A phenylalanine on a strand of LolA, the bacterial lipoprotein carrier, lies at the heart of this site, with hydrophobic side chains and an aspartate close by. The binder is a helical miniprotein of 77 residues. All structures and outcomes here are computed, and none has been confirmed by experiment.

Target sequence: MNRRTLLALSLLPLTAQVAAAQPPAALSARDRADIARVETYLGAMRTLKARFLQVGPDGSTTQGTAWIQRPGRMRFEYDPPTPLLLVASHGEGIFQDKQLGQVSHFPLSSTPLGILLADRITLSGDVTVVGVDRQPGQLQVALIRTKSPGDGSLTLIFADNPLALRQWTVVDAQQNETRVSLFNMELGGTFDPKLFEFTLPTNPGGVPRGG

Starting binder: GRLERFVAVLRRYIATADLSPSQRATLQQFLALAEAEYAKGDPSRDDPIVERFGRAIRFFFQFVGGYDPAFLRELMS

This is the structural model for those sequences.
């Protein structure tokens, strides 16, 4: 076993956090109390409307309006000229580029964000908390899907005292981060069910269908 | 031209990368769209098509994960 002692020492702690099947994080009593507060908050957050700012791994920024209605319903509507729409209902998501006439289907269970859209918010069992980080006025809780830890993680970032969701980050299997910041948040509203409906484009020419 | 290169890079990535079923289906859809544009034989359309398709692929990967900057750089080059 000739793995250069320094490399082996520096890799073991990091690979336990990011590589293949990760063990659950060792959680303190304070961590468990914070997780319980987050579960209560998320359980009460049945609906959410907010403006969002999205920062991709390349530093690019986009904005739009987000609607979330648990279970399993969301709409991310990007501001012009960004021609993107994401809609999810009944566990299936649709990503559309309206300018290209392109439509992708994906299951919410294949995305880390789908954790936030679950019918019941339990941060145990099907979901594993892999980290809790507390800074003055802020609480972060990092989540993975228990059965597919290598598929990525979702970190929820809260203002604290009082607890309020402010941001989330998605980290994929290649450790690229996409950050979404929320502002002008409205909780507890009622939404037109049509917000979560998607109509397929009627004009599939095989080329971009400009507006 | 640039669209021909885009098609070749995308086809190779689909064949070699470790993709989820939704990632694969999405890239295959973009490949079909790009191949249809290439078949029209109008190289003056290459740049706007590559830029537009490349940005859409980037946004998709930013949302569902699997963002690969080396792939995207090559795809749009």
């Amino acid at each position: 076993m000739n793995r250069r002692t320094l490399l082996a020492l520096s890799l073991l702690p990091l690979t336990a956090q990011v590589a293949a099947a990760q063990p659950p994080a060792a959680l303190s009593a304070r961590d468990r109390a914070d997780i319980a507060r987050v579960e209560t908050y998320l359980g009460a957050m049945r609906t959410l409307k907010a403006r969002f700012l999205q920062v991709g791994p390349d530093g690019s920024t986009t904005q739009g309006t987000a609607w979330i209605q648990r279970p399993g319903r969301m709409r991310f509507e990007y501001d012009p000229p960004t021609p993107l729409l994401l809609v999810a209902s009944h566990g299936e998501g649709i990503f559309q580029d309206k300018q290209l006439g392109q439509v992708s289907h994906f299951p919410l269970s294949s995305t880390p964000l789908g954790i936030l859209l679950a019918d019941r918010i339990t941060l145990s069992g099907d979901v594993t908390v892999v980290g809790v980080d507390r800074q003055p006025g802020q609480l972060q809780v990092a989540l993975i899907r228990t059965k597919s830890p290598g598929d990525g993680s979702l970190t929820l970032i809260f203002a604290d005292n009082p607890l309020a969701l402010r941001q989330w980050t998605v980290v994929d299997a290649q450790q690229n981060e996409t950050r979404v910041s929320l502002f002008n948040m409205e909780l507890g509203g009622t939404f037109d069910p049509k917000l979560f409906e998607f109509t397929l484009p009627t004009n599939p020419g095989g080329v971009p269908r400009g507006g | 031209g640039r669209l021909e290169r885009f098609v070749a890079v995308l086809r190779r990535y689909i064949a070699t990368a470790d993709l989820s079923p939704s990632q694969r289906a999405t890239l295959q859809q973009f490949l079909a769209l790009a191949e249809a544009e290439y078949a029209k034989g109008d190289p003056s359309r290459d740049d706007p098509i590559v830029e537009r398709f490349g940005r859409a692929i980037r946004f998709f990967f930013q949302f569902v994960g699997g963002y690969d900057p080396a792939f995207l750089r090559e795809l749009m080059s």

That phenylalanine is target F95, and F59 and F60 on the binder's helix 3 both rest against it. Helix 2 runs along the target from L100 to F106, while binder Y67, in a loop, reaches target P57, D172 and N176. Each step edits the incumbent, the best design up to that point.

## Step 1: Q62R

What happens when glutamine 62 on helix 3 becomes arginine?

Prediction: Q62R scores below the starting design. Q62 rests against target P57, but the arginine variant cannot be placed reliably, so its contacts offer no explanation.

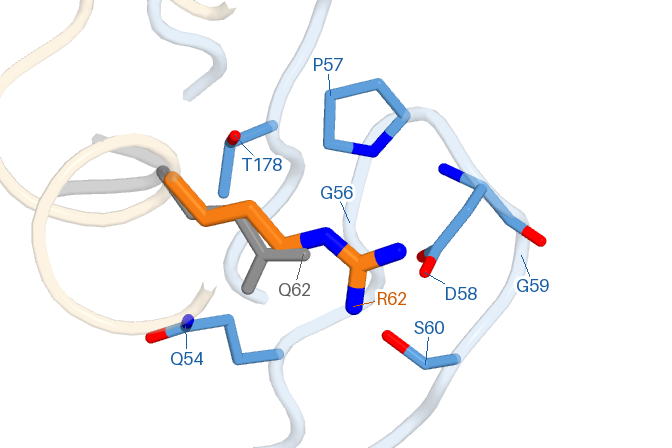
Q62R laid onto the earlier pose, with the old side chain gray, the new one orange and target residues, including Q54, P57 and D58, blue. The close-ups each come from a single predicted structure, whose polar contacts are dashed; the text counts only contacts that most of the models share.

## Step 2: Q62Y

And a tyrosine in the same place?

Prediction: Q62Y is tolerated, scoring about level with the start, which remains the incumbent. The tyrosine keeps the contact with target P57, adds G56 and hydrogen-bonds to D58, while binder R52 loses touch with target Q99. New contacts need not add up to an advantage.

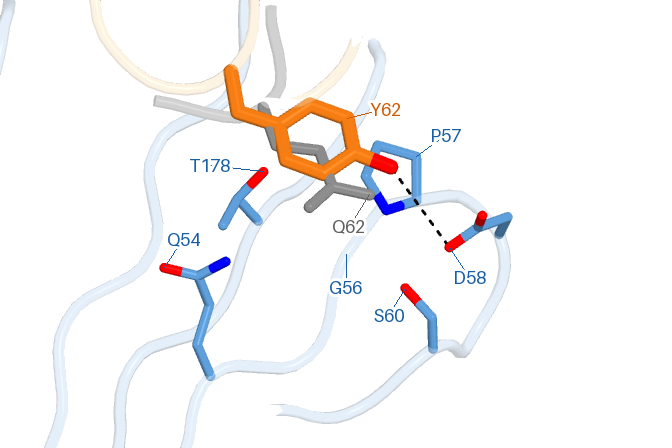
Q62Y beside target G56, P57 and D58.

## Step 3: A56S/F63W

How does helix 3 respond to an added hydroxyl and a larger ring?

Prediction: A56S/F63W comes out ahead and becomes the incumbent. A56 simply touches target D97, whereas serine also hydrogen-bonds to it. F63 lies among target M74, L86, F106, T111 and L113; tryptophan keeps L86 and L113, reaches F76 and offers its ring NH to Y78. Binder V64 loses target T111.

Each edit adds a hydrogen bond at a packed position, a plausible source of the gain, though neither can be credited alone.

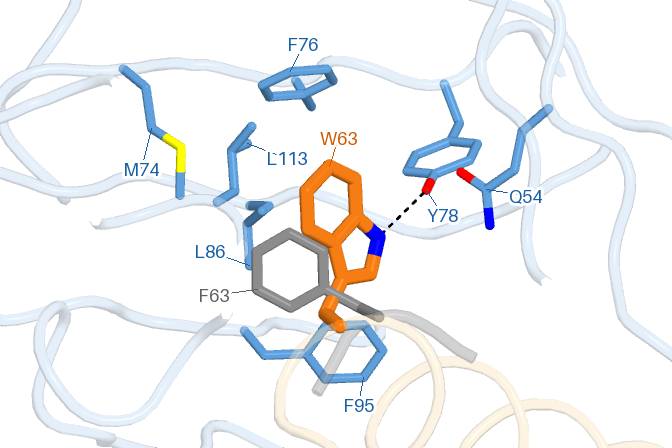
F63W among target F76, Y78, L86 and L113.

## Step 4: Y67R

What if the loop tyrosine gives way to arginine?

Prediction: Y67R is expected to hurt. Y67 lays its ring on target P57 while its backbone hydrogen-bonds to D172 and N176. Arginine exchanges all this for a backbone bond to target Q174, and binder Q62 picks up target T178. The ring may be what positions the loop for its original backbone bonds.

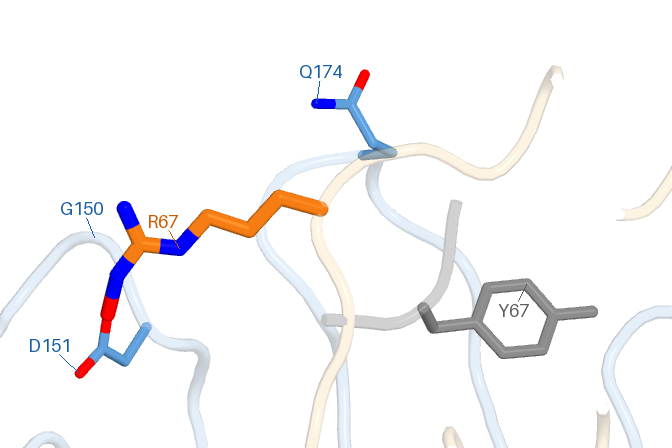
Y67R near target G150, D151 and Q174, with the old binder laid onto the new pose.

## Step 5: R52E

What does reversing a charge on helix 3 do?

Prediction: R52E comes out behind the incumbent. Arginine leans on target L100, whereas glutamate hydrogen-bonds to Q99. Elsewhere, binder Q29 gains a bond to target Q102 and binder W63 reaches target F95, without making up the difference. A negative charge in the neighbourhood of target D97 may be the cost.

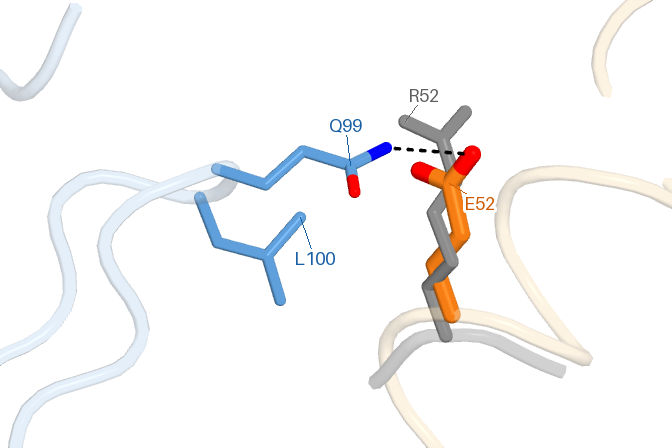
R52E beside target Q99 and L100.

## Step 6: T26K/V64I

How do a lysine on helix 2 and an isoleucine on helix 3 fare together?

Prediction: T26K/V64I is inferior by the score. Lysine retains threonine's hydrogen bond to target S104 but not its close packing there. Isoleucine meets target F106 just as valine does, and binder W63 gains target F95. The looser fit at S104 is a possible cause, although the two edits are not separated.

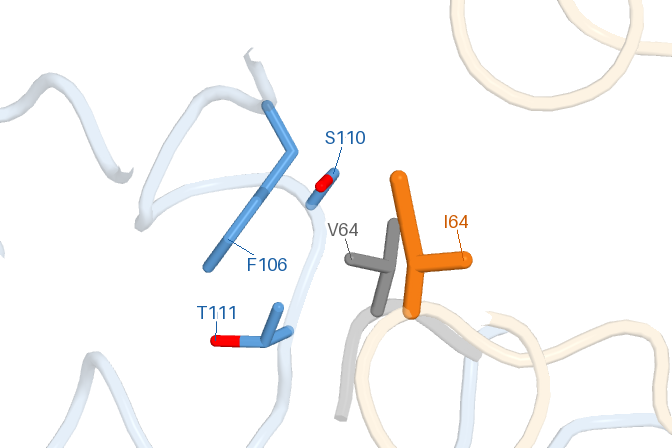
V64I near target F106, S110 and T111.

## Step 7: G66N

What comes of giving a loop glycine a side chain?

Prediction: G66N leaves the score essentially unchanged and is not kept. Glycine only grazes target D172 and Q174, and asparagine merely brushes those and A173. A new hydrogen bond from binder Q29 to target Q102 brings no evident benefit.

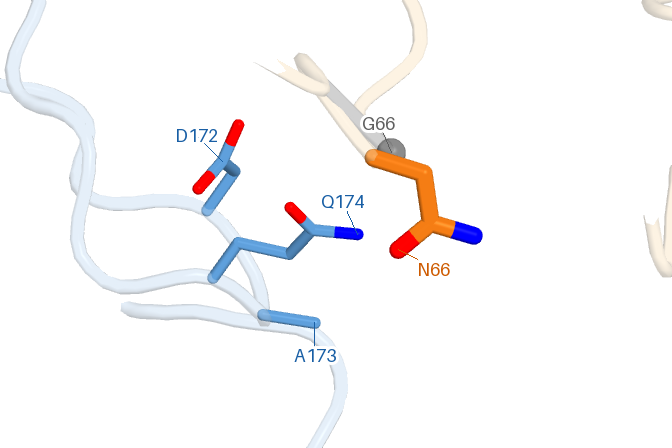
G66N near target D172, A173 and Q174.

## Step 8: F60L/Y67Q

What follows when one ring on helix 3 and one in the loop are replaced?

Prediction: F60L/Y67Q scores far below the incumbent. Before the edits, F60 covers target F95 and S104, and Y67 holds the loop against target P57, D172 and N176. The variant has no dependable modelled arrangement, so the loss cannot be traced to a particular contact or divided between the edits.

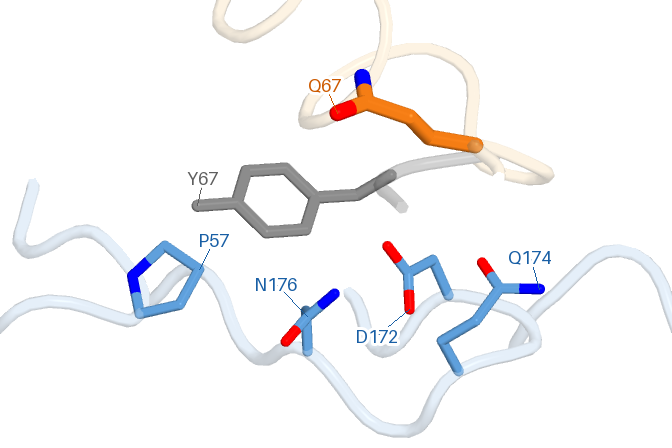
Y67Q with target P57, D172, Q174 and N176.

## Step 9: F60M

And if position 60 alone changes, to methionine?

Prediction: F60M is severely damaging by the score. Again the binder's placement is too uncertain to interpret. Methionine is hydrophobic but flexible, which suggests that the surface at target F95 and S104 calls for the flat, rigid shape of a ring. That would also fit the leucine result in step 8.

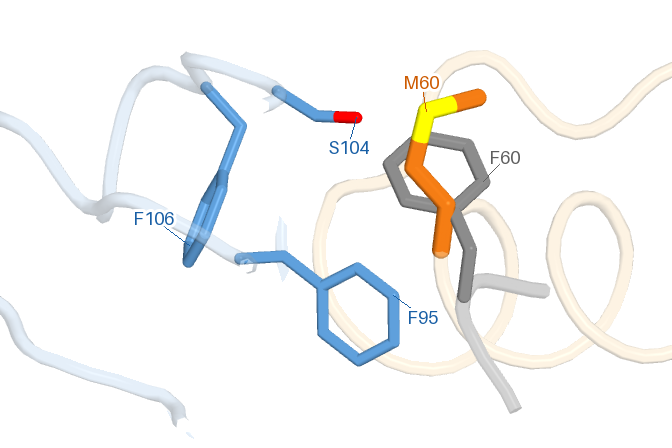
F60M with target F95, S104 and F106.

## Step 10: F59V

What about the phenylalanine next door, cut down to valine?

Prediction: F59V scores above the incumbent and replaces it. F59 touches target T62, L84 and F95; valine keeps L84 and F95 and trades T62 for Y78. Binder Q62 gains target T178, while binder F60 loses target S104.

The smaller side chain may let helix 3 settle more comfortably. Adjacent phenylalanines that share a target partner can evidently have quite different requirements.

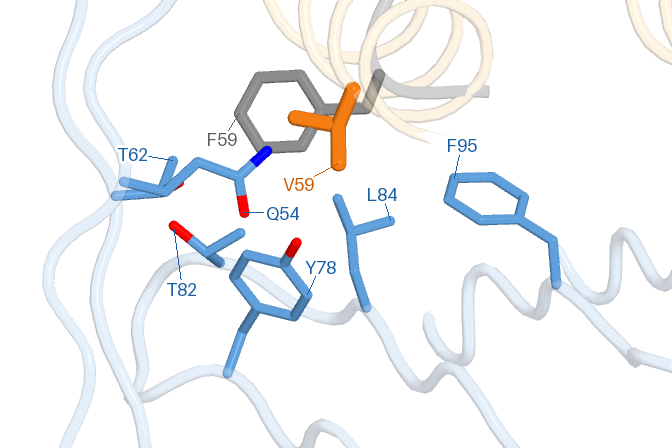
F59V among target T62, Y78, L84 and F95.

## Step 11: F30Y

Does a hydroxyl on a ring of helix 2 matter?

Prediction: F30Y is expected to help, and it is carried forward. F30 sits against target L100 and Q102. Tyrosine stays on L100 and extends to D97, forming a hydrogen bond that phenylalanine cannot.

Binder Q29 also moves, touching target L100 and switching its bonding from the backbone of V103 to that of G101 and Q102. Binder T26 and F53 lose their packing on target S104 and L100, respectively. The gain could come from the new bond or from this wider adjustment.

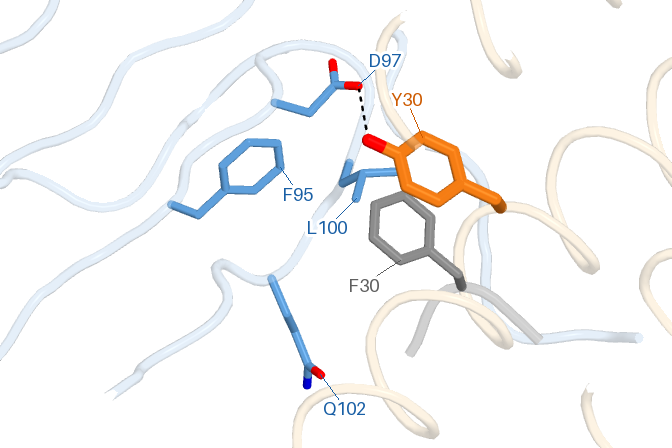
F30Y beside target D97, L100 and Q102.

## Step 12: L33M

One turn along helix 2, how does methionine compare with leucine?

Prediction: L33M falls behind. Leucine touches target Q99, while methionine lies on L100 and Q102. Binder Q29 leaves target L100 and returns to the V103 backbone, binder T26 regains its packing on target S104, and binder Y30 bonds to target Q102. With contacts both won and lost, no clear cause emerges.

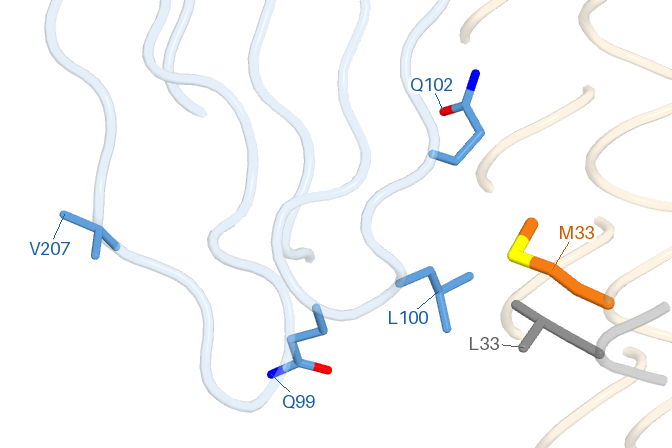
L33M near target Q99, L100 and Q102.

## Step 13: Q29L/Q62Y

What happens when a glutamine on each interface helix is exchanged?

Prediction: Q29L/Q62Y comes out far behind. Leucine still contacts target L100 and Q102 but cannot make Q29's hydrogen bonds to the G101 and Q102 backbone. Tyrosine rests on target Q54 and T178, giving up Q62's bond to Q54 and its contact with P57. Binder S22 also loses its bond to the target H105 backbone.

Since Q62Y is tolerated in step 2, suspicion falls on Q29L. The surroundings of position 62 have changed since then, however, so either edit may contribute.

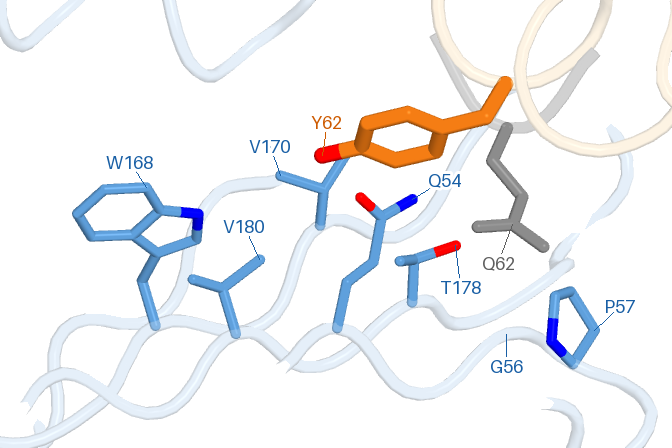
Q62Y among target Q54, P57 and T178.

## Step 14: S56I

What does isoleucine do in place of serine on helix 3?

Prediction: S56I is expected to hurt badly. Serine's hydrogen bond to target D97 gives way to nonpolar contact with D97 and L84, and binder Q29 slips back to the target V103 backbone. A bulky hydrocarbon probably crowds the aspartate and screens it from water while offering no polar partner.

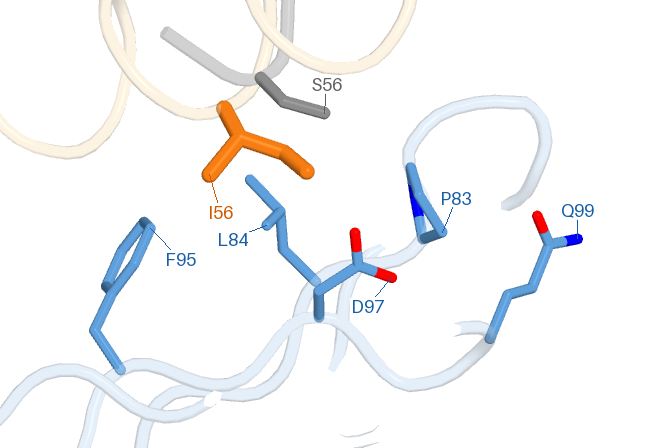
S56I beside target L84, F95 and D97.

## Step 15: S22Y/F53H

How do a tyrosine on helix 2 and a histidine on helix 3 compare with the incumbent?

Prediction: S22Y/F53H scores below it. Serine's hydrogen bond to the target H105 backbone is replaced by tyrosine lying across H105, F106 and P107. Position 53 moves from target Q99 to L100. Binder Q29 again reverts to target V103, and binder Y30 gains target Q102. Which edit carries the cost is unresolved.

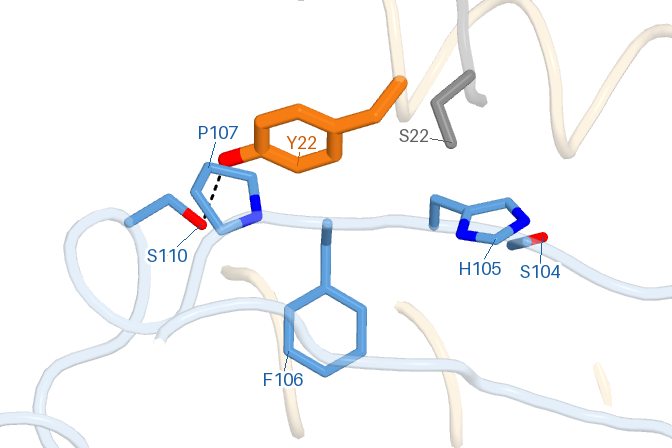
S22Y near target H105, F106 and P107.

## Step 16: W63L

What if the tryptophan on helix 3 becomes leucine?

Prediction: W63L is greatly inferior by the score. Tryptophan spans target M74, F76, L86 and L113 and hydrogen-bonds to Y78. Leucine touches target Y78, L86 and F95, without that bond, and a new bond from binder Y67 to target D58 does not compensate. The pocket appears to favor a large ring with a hydrogen-bond donor, consistent with step 3.

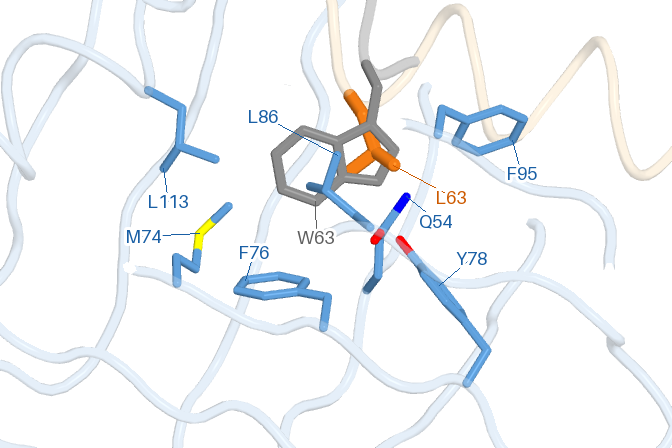
W63L among target M74, F76, Y78, L86, F95 and L113.

## Step 17: I14L

What is the effect of swapping isomers on helix 1?

Prediction: I14L is about neutral, and the incumbent stands. Neither side chain makes lasting contact with the target, and their similar size and hydrophobicity probably leave the binder's fold undisturbed.

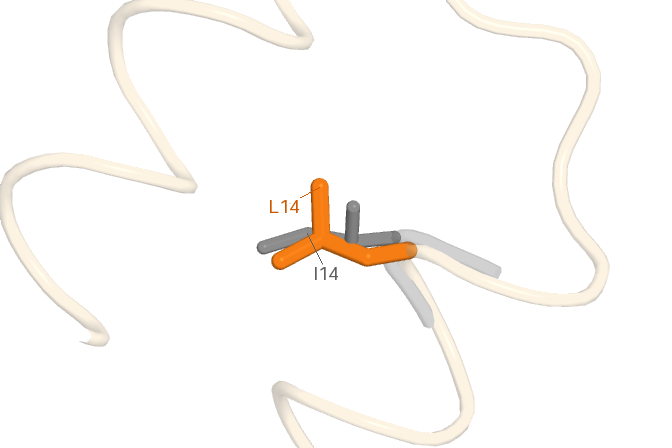
I14L, with no target residue close enough to be drawn.

## Step 18: L33K/R52A

What happens when helix 2 gains a positive charge and helix 3 loses one?

Prediction: L33K/R52A is advantageous by the score and becomes the incumbent. L33 and R52 both touch target Q99, the arginine with a hydrogen bond. Lysine instead lies along target G101 and Q102 and bonds to Q102, while alanine scarcely reaches the target.

The binder also shifts as a whole. Its S22 trades the target H105 backbone for F106, its T26 settles against target S104, and its Q29 bonds to target Q102 while releasing L100 and G101. Lysine's long chain and polar tip may suit this edge, but the gain belongs to the pair.

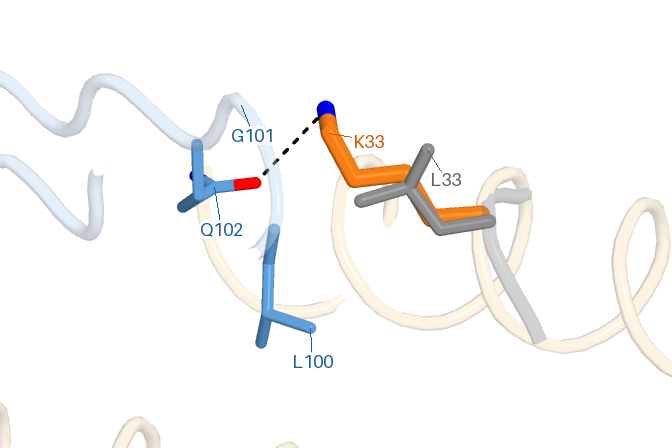
L33K beside target L100, G101 and Q102, with the old binder laid onto the new pose.

## What LolA wants from a binder

The best design overall carries F30Y/L33K/R52A/A56S/F59V/F63W. It scores far above the start, and its interface is predicted with confidence.

Final binder: GRLERFVAVLRRYIATADLSPSQRATLQQYLAKAEAEYAKGDPSRDDPIVEAFGRSIRVFFQWVGGYDPAFLRELMS

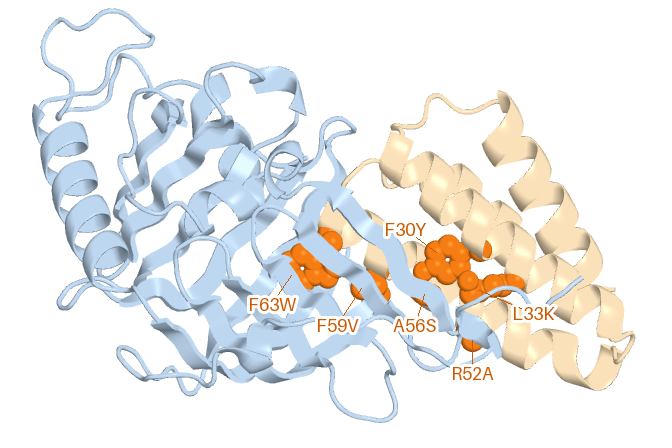
The whole final complex, with the target pale blue, the binder pale orange and the side chains that differ from the start as orange spheres.

The predictions favor a hydrophobic core on helix 3 with carefully chosen shapes. Binder W63 fills the pocket of target F76, L86 and L113 and hydrogen-bonds to Y78. Binder F60 presents a ring to target F95, while position 59 does better with compact valine. Beside this core, a small donor, binder S56, suits target D97. Binder Q62 bonds to target Q54, and binder Y67 holds the loop at target P57, D172 and N176.

Along helix 2, they favor side chains that can both pack and hydrogen-bond: T26 at target S104, and Q29 and K33 at target Q102, with K33 tested only alongside A52. Tyrosine is preferred at binder position 30, although its bond to target D97 is absent from the final model.

The edits to avoid, by these predictions, are those that remove the rings at binder positions 60, 63 and 67, press a bulky hydrophobic group against target D97, or put glutamate at binder position 52 or arginine at 62.